# Substitutions in a nanobody against a DUF6883 domain-containing protein

The target is a bacterial DUF6883 domain-containing protein.

Target sequence: MKLPHADRLEIPKAKVVEYLLSSTHRAGRGKAGFFSAFGFQVSSWEALADALRQQARDNAVTLSEDTPFGTRYVIEGPLAASNGRQLQVRTVWFIDEGGQVPRFVTAYPLKRRMP

Starting nanobody, numbered sequentially rather than by an antibody scheme: EVQLVESGGGLVQPGGSLRLSCAASGRTSSIIETGWFRQAPGQEREFVALITDDGSYTDYSDSAKGRFTISRDNAKNTVYLQMNSLKPEDTGVYFCAARGRDSVDYDYWGQGTQVTVSS

Backbone model:
């Protein structure tokens, strides 16, 4: 199953610039180190935003969970970096109750589960 | 809207262990990330560990890695920090904090629990 309304993904700039790519965020630096190691930079934050949208469109929903306020969707799969490299990431999206726009919640690296 | 209550702090000898608990109440379904921070006297509050709401991602500070383990029990809306091999440098007030799905930073904070590692 694919994310509903995946043509309308909404990603707030602040989540990309001030958390995912922020070297100064007190809890987000690990994620920022991960994304920056694959060439994503604050100055071109749109590249990461576009990669997150594409990851969500190209991969099946791994988990969906209803809440009193809407539905949470988890998508696991590769995120394309520059130069053709791919990162395994989990992205989380939320569609408000009665809404039709998946809003970006967060993203983080997938840890390998293989030996 | 979200309330966080820490417990489990105390006095322990070097090399000892403690388990901290962070119980969440209120509108907890909006929480996407819970973390532990600590503050030693005269120091700024520092990151210790975080866990996502589904438990699938954790991260630790360099000083915590290998000694501390963050975990969660969703049925109880509680996040734990197991602290092993404690050192005097781990002394401080430990705060639980939570980040909501619409937030960039941690919006909800507990009042803290004291951990003292001393012989």
């Amino acid at each position: 199953m694919k994310l509903p309304h995946a043509d309308r993904l909404e990603i707030p700039k602040a989540k990309v610039v001030e958390y995912l790519l922020s070297s100064t965020h007190r809890a987000g630096r690990g994620k920022a180190g991960f994304f920056s190691a694959f060439g994503f930079q604050v100055s071109s934050w749109e590249a990461l935003a576009d990669a997150l949208r594409q990851q969500a469109r190209d991969n099946a929903v791994t988990l969906s969970e209803d809440t009193p306020f809407g539905t949470r969707y988890v998508i696991e799969g590769p995120l394309a970096a520059s130069n053709g490299r791919q990162l395994q990431v989990r992205t989380v999206w939320f569609i408000d109750e009665g809404g039709q726009v998946p809003r970006f919640v967060t993203a983080y690296p997938l840890k390998r589960r293989m030996p | 809207e979200v309330q966080l209550v820490e417990s489990g702090g105390g006095l322990v000898q070097p090399g000892g262990s403690l388990r901290l608990s962070c119980a969440a109440s209120g509108r907890t379904s909006s929480i996407i990330e819970t973390g532990w921070f600590r503050q030693a006297p005269g120091q700024e509050r520092e990151f210790v560990a975080l866990i996502t709401d589904d438990g699938s991602y954790t991260d630790y500070s360099d000083s915590a890695k290998g000694r501390f383990t963050i975990s969660r029990d969703n049925a109880k809306n509680t996040v734990y920090l197991q602290m092993n091999s404690l050192k005097p440098e781990d002394t401080g007030v430990y705060f639980c904090a939570a980040r909501g799905r619409d937030s960039v930073d941690y919006d909800y904070w507990g009042q803290g629990t004291q951990v003292t590692v001393s012989s």

All structures and outcomes described here are computational predictions, not measurements.

## Ser29Thr

Binder Ser29, in CDR1, grazes target Pro68 and Phe69. Carrying Ser29Thr, the binder is predicted to track the baseline, initially the starting design, closely. Threonine only brushes target Phe69, so its extra methyl group seems to add little, and serine stays.

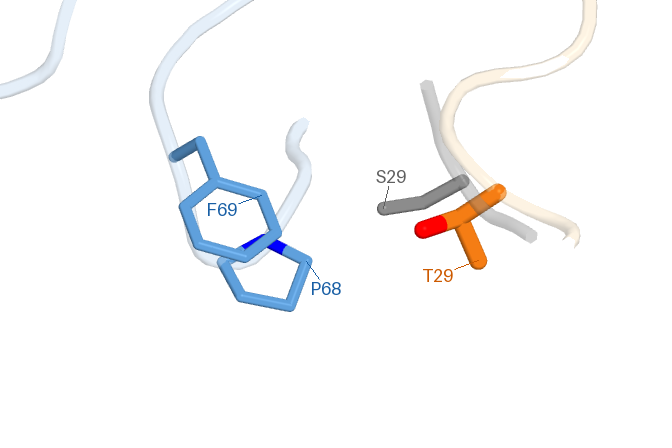
Ser29Thr, with the old side chain in gray, the new one in orange, and target Pro68 and Phe69 in blue. Here and below, any dashes link polar atoms that lie close in one sampled model; the text counts only contacts that most of the models share.

## Arg27Phe + Ser103Trp

Binder Arg27 rests against target Phe69, while Ser103 in CDR3 skims target Lys15. Versus the baseline, this mutant is predicted to be a far weaker binder. It cannot be placed reliably on the target, so the contacts do not show which aromatic ring is responsible.

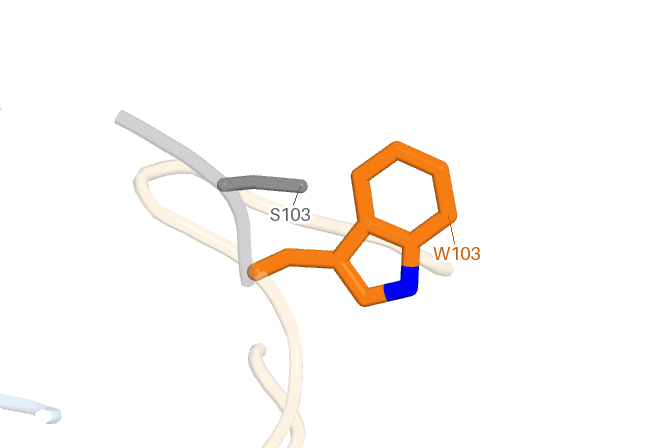
Ser103Trp, with no target residue near enough to be drawn.

## Ile32Tyr

Binder Ile32, in CDR1, lies against target Val105 and Thr106. With Ile32Tyr in place, the binder is expected to bind worse. Its position becomes uncertain, possibly because a bulky phenol fits poorly where a compact aliphatic group sat.

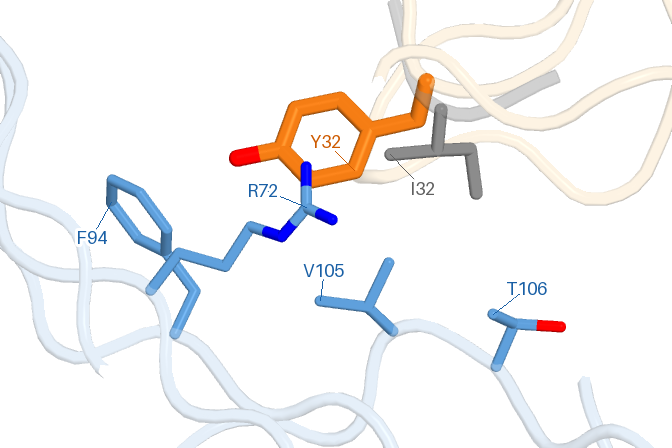
Ile32Tyr beside target Arg72, Phe94, Val105 and Thr106.

## Asp53Ser + Arg101Ser

Binder Asp53, in CDR2, forms a salt bridge with target Arg72. Arg101, in CDR3, lies across target Phe94 and Val105, near the like-charged Arg103, and its backbone hydrogen-bonds to target Lys15. As long as both serines are included, the binder is predicted to fall far short of the baseline. No dependable complex emerges. Serine could supply neither the charge nor the long packing surface, but the two losses cannot be separated.

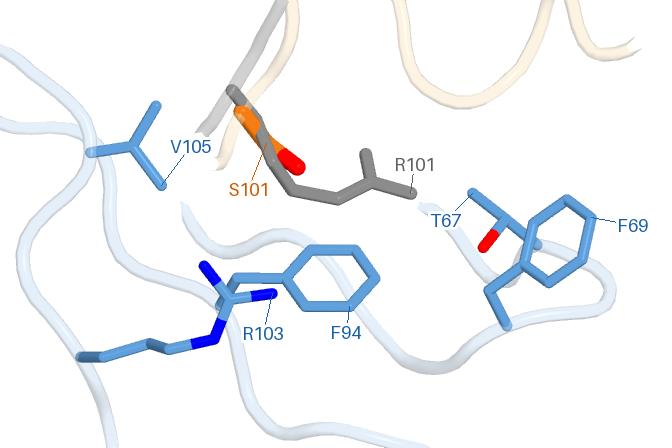
Arg101Ser near target Phe94, Arg103 and Val105.

## Asp53Tyr + Asp102Val

Binder Asp53 and Asp102 pair with target Arg72 and Arg103, respectively. Versus the baseline, this mutant is modelled as about equally good, and it is not retained. Tyr53 leans on target Arg72, Val102 grazes target Lys15, and binder Arg101 no longer sits near target Arg103. New packing and reduced repulsion may offset the lost salt bridges.

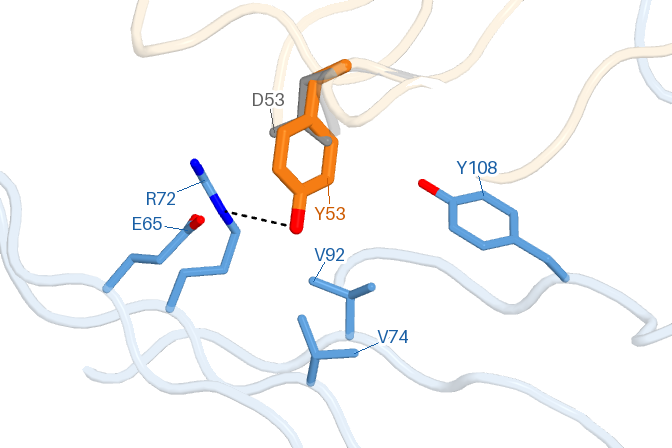
Asp53Tyr among target Glu65, Arg72, Val74, Val92 and Tyr108.

## Asp59Ile

Binder Asp59, in CDR2, only just reaches target Gly30. With isoleucine here, predicted binding is worse. The binder's placement is unreliable, and so slight an original contact does not explain the decline.

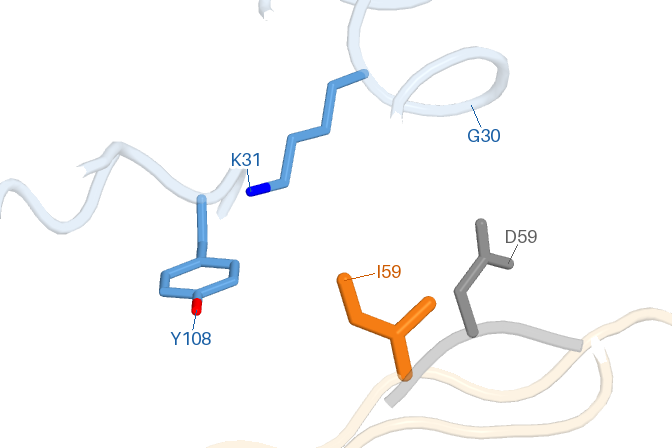
Asp59Ile near target Gly30, Lys31 and Tyr108.

## Leu50Gln

Binder Leu50, in CDR2, sits against target Ala27. As long as Leu50Gln is included, the binder is predicted to outbind the baseline, and this mutant replaces it. Glutamine lightly touches target Tyr19 and Lys31, and binder Asp105 gains packing against Tyr19. Binder Phe37 loses its packing against target Arg26, and Val104 its backbone hydrogen bond to target His25. An amide may suit these polar neighbours, though the mixed changes give no clear explanation.

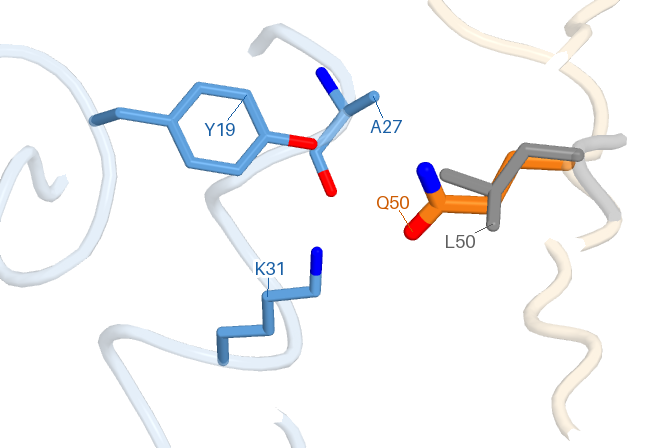
Leu50Gln beside target Tyr19, Ala27 and Lys31.

## Ile32Leu

This substitution moves the branch point of binder Ile32, which contacts target Val105 and Thr106. Versus the baseline, the mutant is computed to bind far more weakly, with no well-defined placement. Since tyrosine also fares poorly, the site appears to need isoleucine's β-branched shape as well as its hydrophobicity.

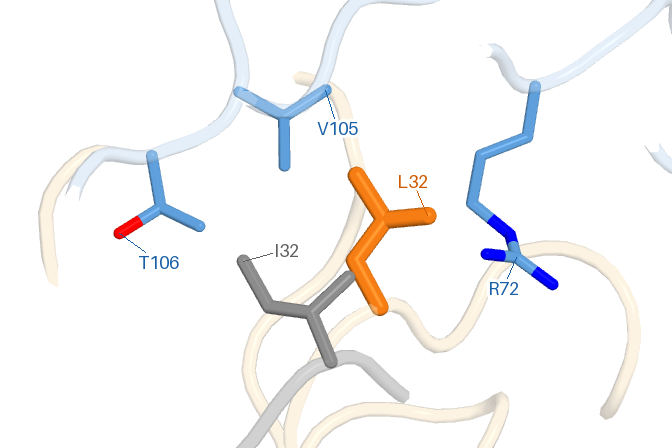
Ile32Leu beside target Arg72, Val105 and Thr106.

## Arg99Ile

Binder Arg99, in CDR3, rests on target Tyr19 and hydrogen-bonds to Thr106, with its positive charge close to target Lys31. With Arg99Ile in place, predicted binding improves, giving a new baseline. Isoleucine merely brushes target Tyr19 and His25, so the benefit may come from removing repulsion and letting neighbours settle. Binder Glu33 and Phe37 gain packing against target Tyr19 and Arg26, respectively, and binder Asp54 hydrogen-bonds to target Tyr108. Binder Ile32 and Asp105 lose their respective packing against target Thr106 and Tyr19.

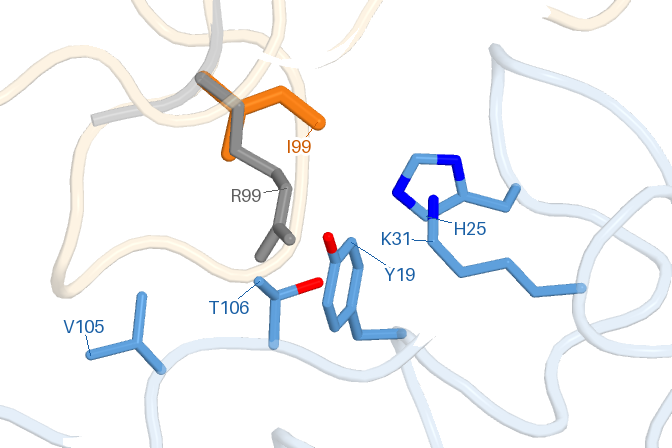
Arg99Ile among target Tyr19, His25, Lys31 and Thr106.

## Ser56Trp + Tyr57Glu

In CDR2, Ser56 hydrogen-bonds to target Arg90 and Tyr108, and Tyr57 lies against target Tyr108 and Pro109. Carrying both substitutions, the binder is predicted to underperform the baseline by a wide margin. Its placement is unresolved, and either crowding by tryptophan or loss of the tyrosine ring could be responsible.

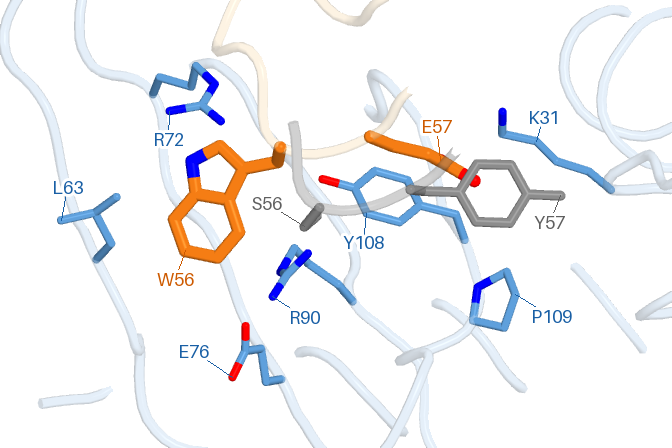
Ser56Trp + Tyr57Glu near target Lys31, Arg90, Tyr108 and Pro109.

## Val104Ile

Binder Val104, in CDR3, nestles against the helical target residues Ala14, Lys15, Glu18 and Tyr19, and its backbone bonds to target His25. Versus the baseline, Val104Ile is predicted to be a much weaker binder. Isoleucine keeps these contacts except Tyr19, but binder Glu33, Asp105 and Tyr106 lose packing against target Tyr19, Arg26 and His25, respectively. One extra carbon in a tight site seems to displace the surrounding interface.

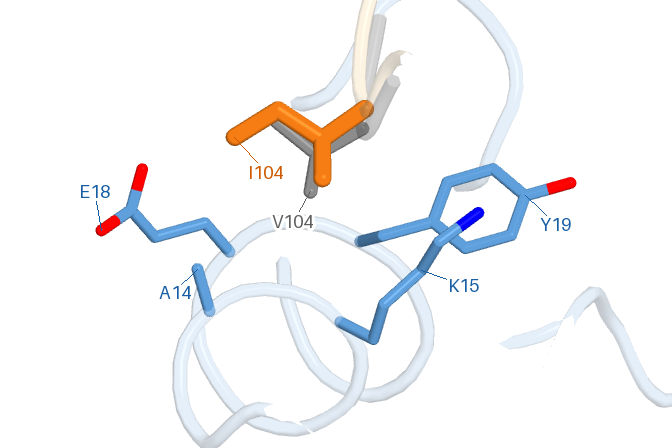
Val104Ile against target Ala14, Lys15, Glu18 and Tyr19.

## Asp102Gly + Val104Leu

Binder Asp102 pairs with target Arg103, and Val104 occupies the same helical site. With glycine and leucine in place, the binder is expected to bind far worse. No trustworthy arrangement is found. Leucine may overfill the site, while glycine removes a salt bridge and may loosen the loop.

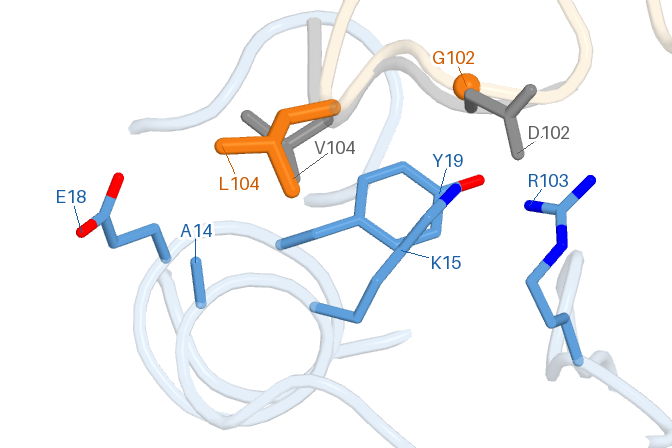
Asp102Gly + Val104Leu with target Ala14, Lys15, Glu18, Tyr19 and Arg103.

## Thr52Pro + Arg101Leu

Binder Thr52, in CDR2, contacts target Tyr108, and Arg101 covers target Phe94 and Val105. As long as this pair is included, predicted binding falls far below the baseline. Both new residues preserve that packing, and the like-charge contact with target Arg103 disappears. However, binder Glu33 and Val104 stop packing against target Tyr19, and Ser56 loses its bond to target Tyr108. Either substitution might shift the loops.

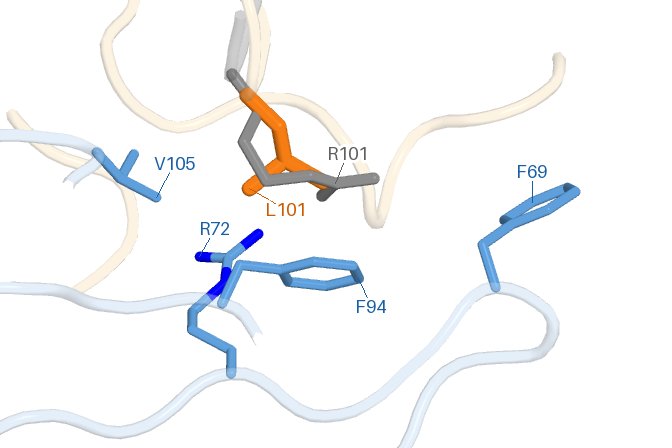
Arg101Leu near target Phe69, Arg72, Phe94 and Val105.

## Gln50Leu + Ser56Ala

Binder Gln50 skims target Ala27 and Lys31, while Ser56 bonds to target Arg90 and Tyr108. Versus the baseline, this mutant is computed to bind about equally well, and it is not kept. Leucine grazes target Ala27, and alanine rests on target Tyr108. Binder Ile32 replaces Glu33 in packing against target Tyr19, and Tyr57 gains target Lys31. Because Leu50Gln helped on its own, alanine may be offsetting the reversion, which suggests that the serine hydroxyl is dispensable.

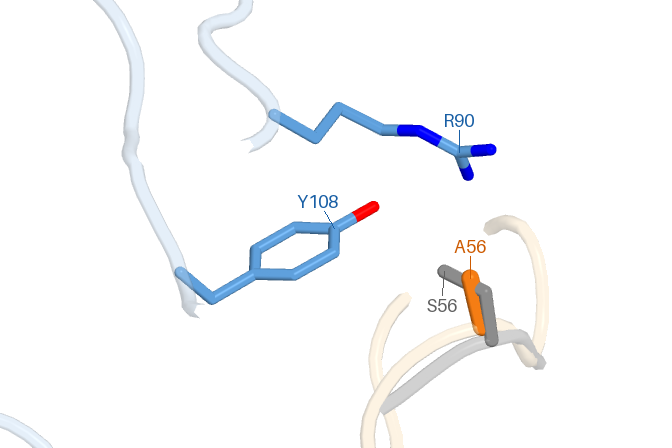
Ser56Ala beside target Arg90 and Tyr108.

## Ser29Thr + Ser56Gly

Binder Ser29 lightly touches target Thr67 and Phe69, and Ser56 bonds to target Arg90 and Tyr108. With threonine and glycine in place, the binder is predicted to bind better and becomes the baseline. Thr29 only brushes target Phe69, and Gly56 scarcely reaches serine's former partners. Nearby, binder Asp54 gains a salt bridge to target Arg72, and Tyr57 packs against target Lys31 and bonds to its backbone. Glycine may let CDR2 settle more favorably. Ser29Thr was neutral alone, but a contribution in this background cannot be excluded.

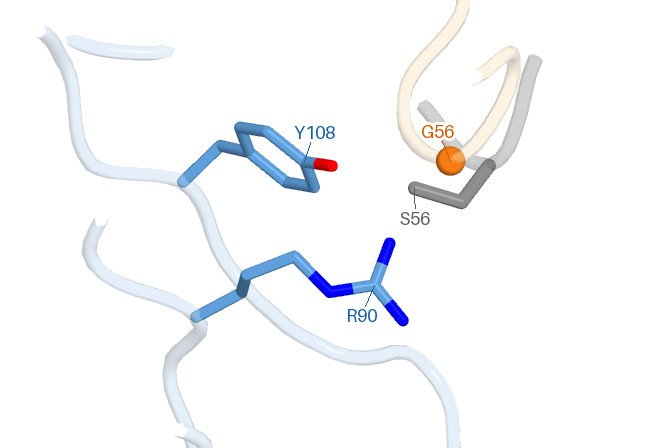
Ser56Gly beside target Arg90 and Tyr108.

## Glu33Gln + Val104Arg

Binder Glu33, in CDR1, packs and hydrogen-bonds with target Tyr19 and pairs with target Lys31. Binder Val104 fills its helical site. Carrying both substitutions, the binder is expected to trail the baseline by a long way. Gln33 hydrogen-bonds to target Tyr19, Lys31 and the Ala27 backbone, but forfeits the salt bridge. Arg104 pairs with target Glu18 yet loses packing against Lys15 and Tyr19, and binder Phe47, Asp105 and Tyr106 also shed contacts. The new polar bonds apparently cannot repay these losses.

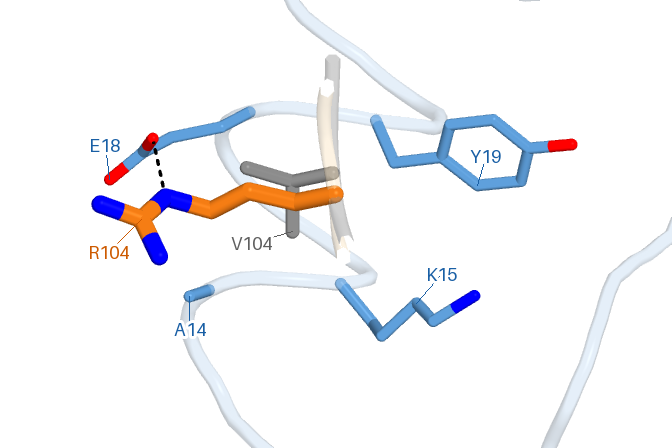
Val104Arg against target Ala14, Lys15, Glu18 and Tyr19.

## Asp54Glu + Val104Arg

Binder Asp54 forms salt bridges with target Arg72 and Arg90 and bonds to Tyr108, while Val104 rests on the target helix. Versus the baseline, this mutant is modelled as far weaker. The longer Glu54 keeps only target Arg72. Arg104 again trades packing for a salt bridge to target Glu18, and binder Asp105 loses packing against target Arg26. Bulk at position 104 is the recurring suspect, though glutamate may share the cost.

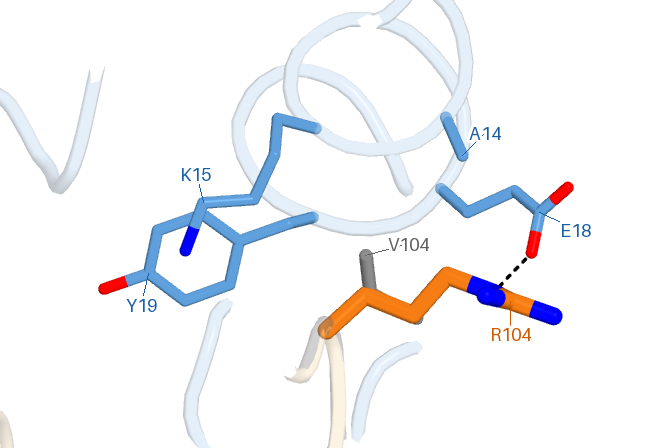
Val104Arg with target Ala14, Lys15, Glu18 and Tyr19.

## Gly56Asp + Asp102Leu

Binder Gly56 grazes target Arg90 and Tyr108, and Asp102 pairs with target Arg103. With these substitutions in place, predicted binding is worse. Asp56 packs and forms a salt bridge with target Arg90, and binder Arg101 gains a bridge to target Asp96. However, Leu102 hardly reaches target Arg103, and binder Asp54 loses its bridge to target Arg72. The new ion pairs may be worth less than the arrangement they displace.

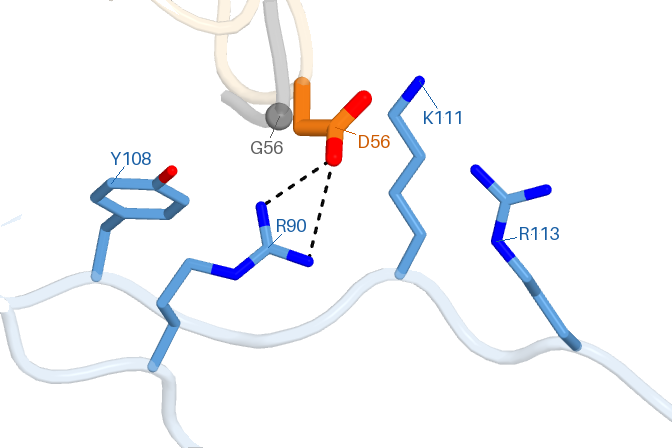
Gly56Asp near target Arg90, Tyr108, Lys111 and Arg113.

## Asp59Asn + Gly100Leu

Binder Asp59 skims target Gly30, and Gly100 in CDR3 skims target Lys15. As long as both substitutions are included, the binder is predicted to outbind the baseline, and both are kept. Asn59 brushes target Ala27 and Gly30, while Leu100 makes no consistent target contact. Binder Asp105 gains a hydrogen bond to the backbone of target Arg26, and binder Tyr106 packs against that arginine. The effect looks indirect: leucine may restrain CDR3, and asparagine, unlike the earlier isoleucine, removes charge while staying polar. Neither can be credited alone.

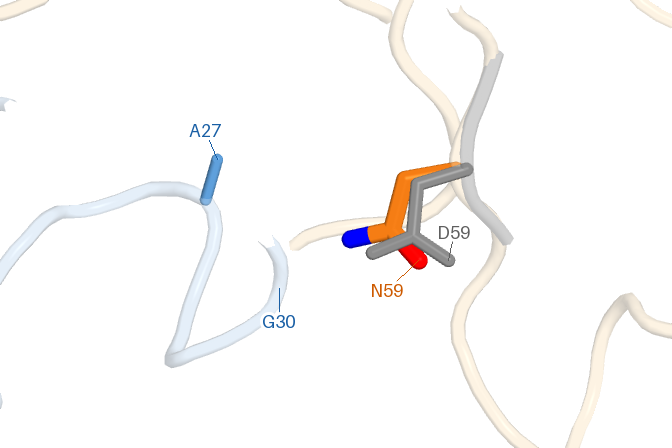
Asp59Asn near target Ala27 and Gly30.

## The resulting design

The best design carries Ser29Thr + Leu50Gln + Ser56Gly + Asp59Asn + Arg99Ile + Gly100Leu. It is predicted to bind far better than the starting nanobody, and its interface is modelled with confidence.

Final sequence: EVQLVESGGGLVQPGGSLRLSCAASGRTTSIIETGWFRQAPGQEREFVAQITDDGGYTNYSDSAKGRFTISRDNAKNTVYLQMNSLKPEDTGVYFCAAILRDSVDYDYWGQGTQVTVSS

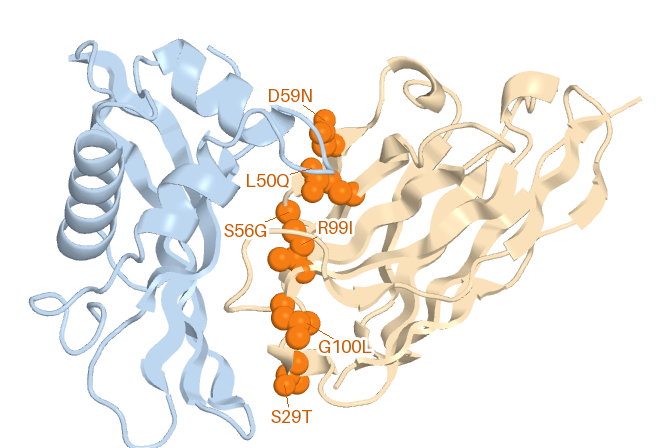
The final complex, with the target in pale blue, the binder in pale orange, and side chains that differ from the start as orange spheres.

## What the target wants from a binder

The predictions favor closely fitted β-branched side chains at two binder positions: Ile32 against target Val105, and Val104 against target Ala14, Lys15, Glu18 and Tyr19. Broader packing comes from binder Arg101 on target Phe94 and Val105, and from Thr52 and Tyr57 on target Tyr108. The target loop from His25 to Ala27 is held by binder Asp105 and Tyr106, together with the framework aromatics Phe37, Phe47 and Trp109.

The site is rich in basic residues, and the favored design answers with acids: Glu33 for target Lys31, and Asp54 for target Arg72 and Arg90. Binder Asp53 and Asp102 add salt bridges, although these can be traded together for tyrosine and valine at little predicted cost. The predictions prefer uncharged isoleucine to arginine at binder position 99, near target Lys31, and glutamine to leucine at 50. Gly56 with Thr29, and Asn59 with Leu100, are supported only as pairs.

The predictions argue against enlarging binder Val104, reshaping Ile32 or placing isoleucine at 59. Less directly, they disfavor a bulky residue at 56 and the replacement of Tyr57 or Arg101. Above all, they favor preserving close packing, even where disturbing it would add a salt bridge.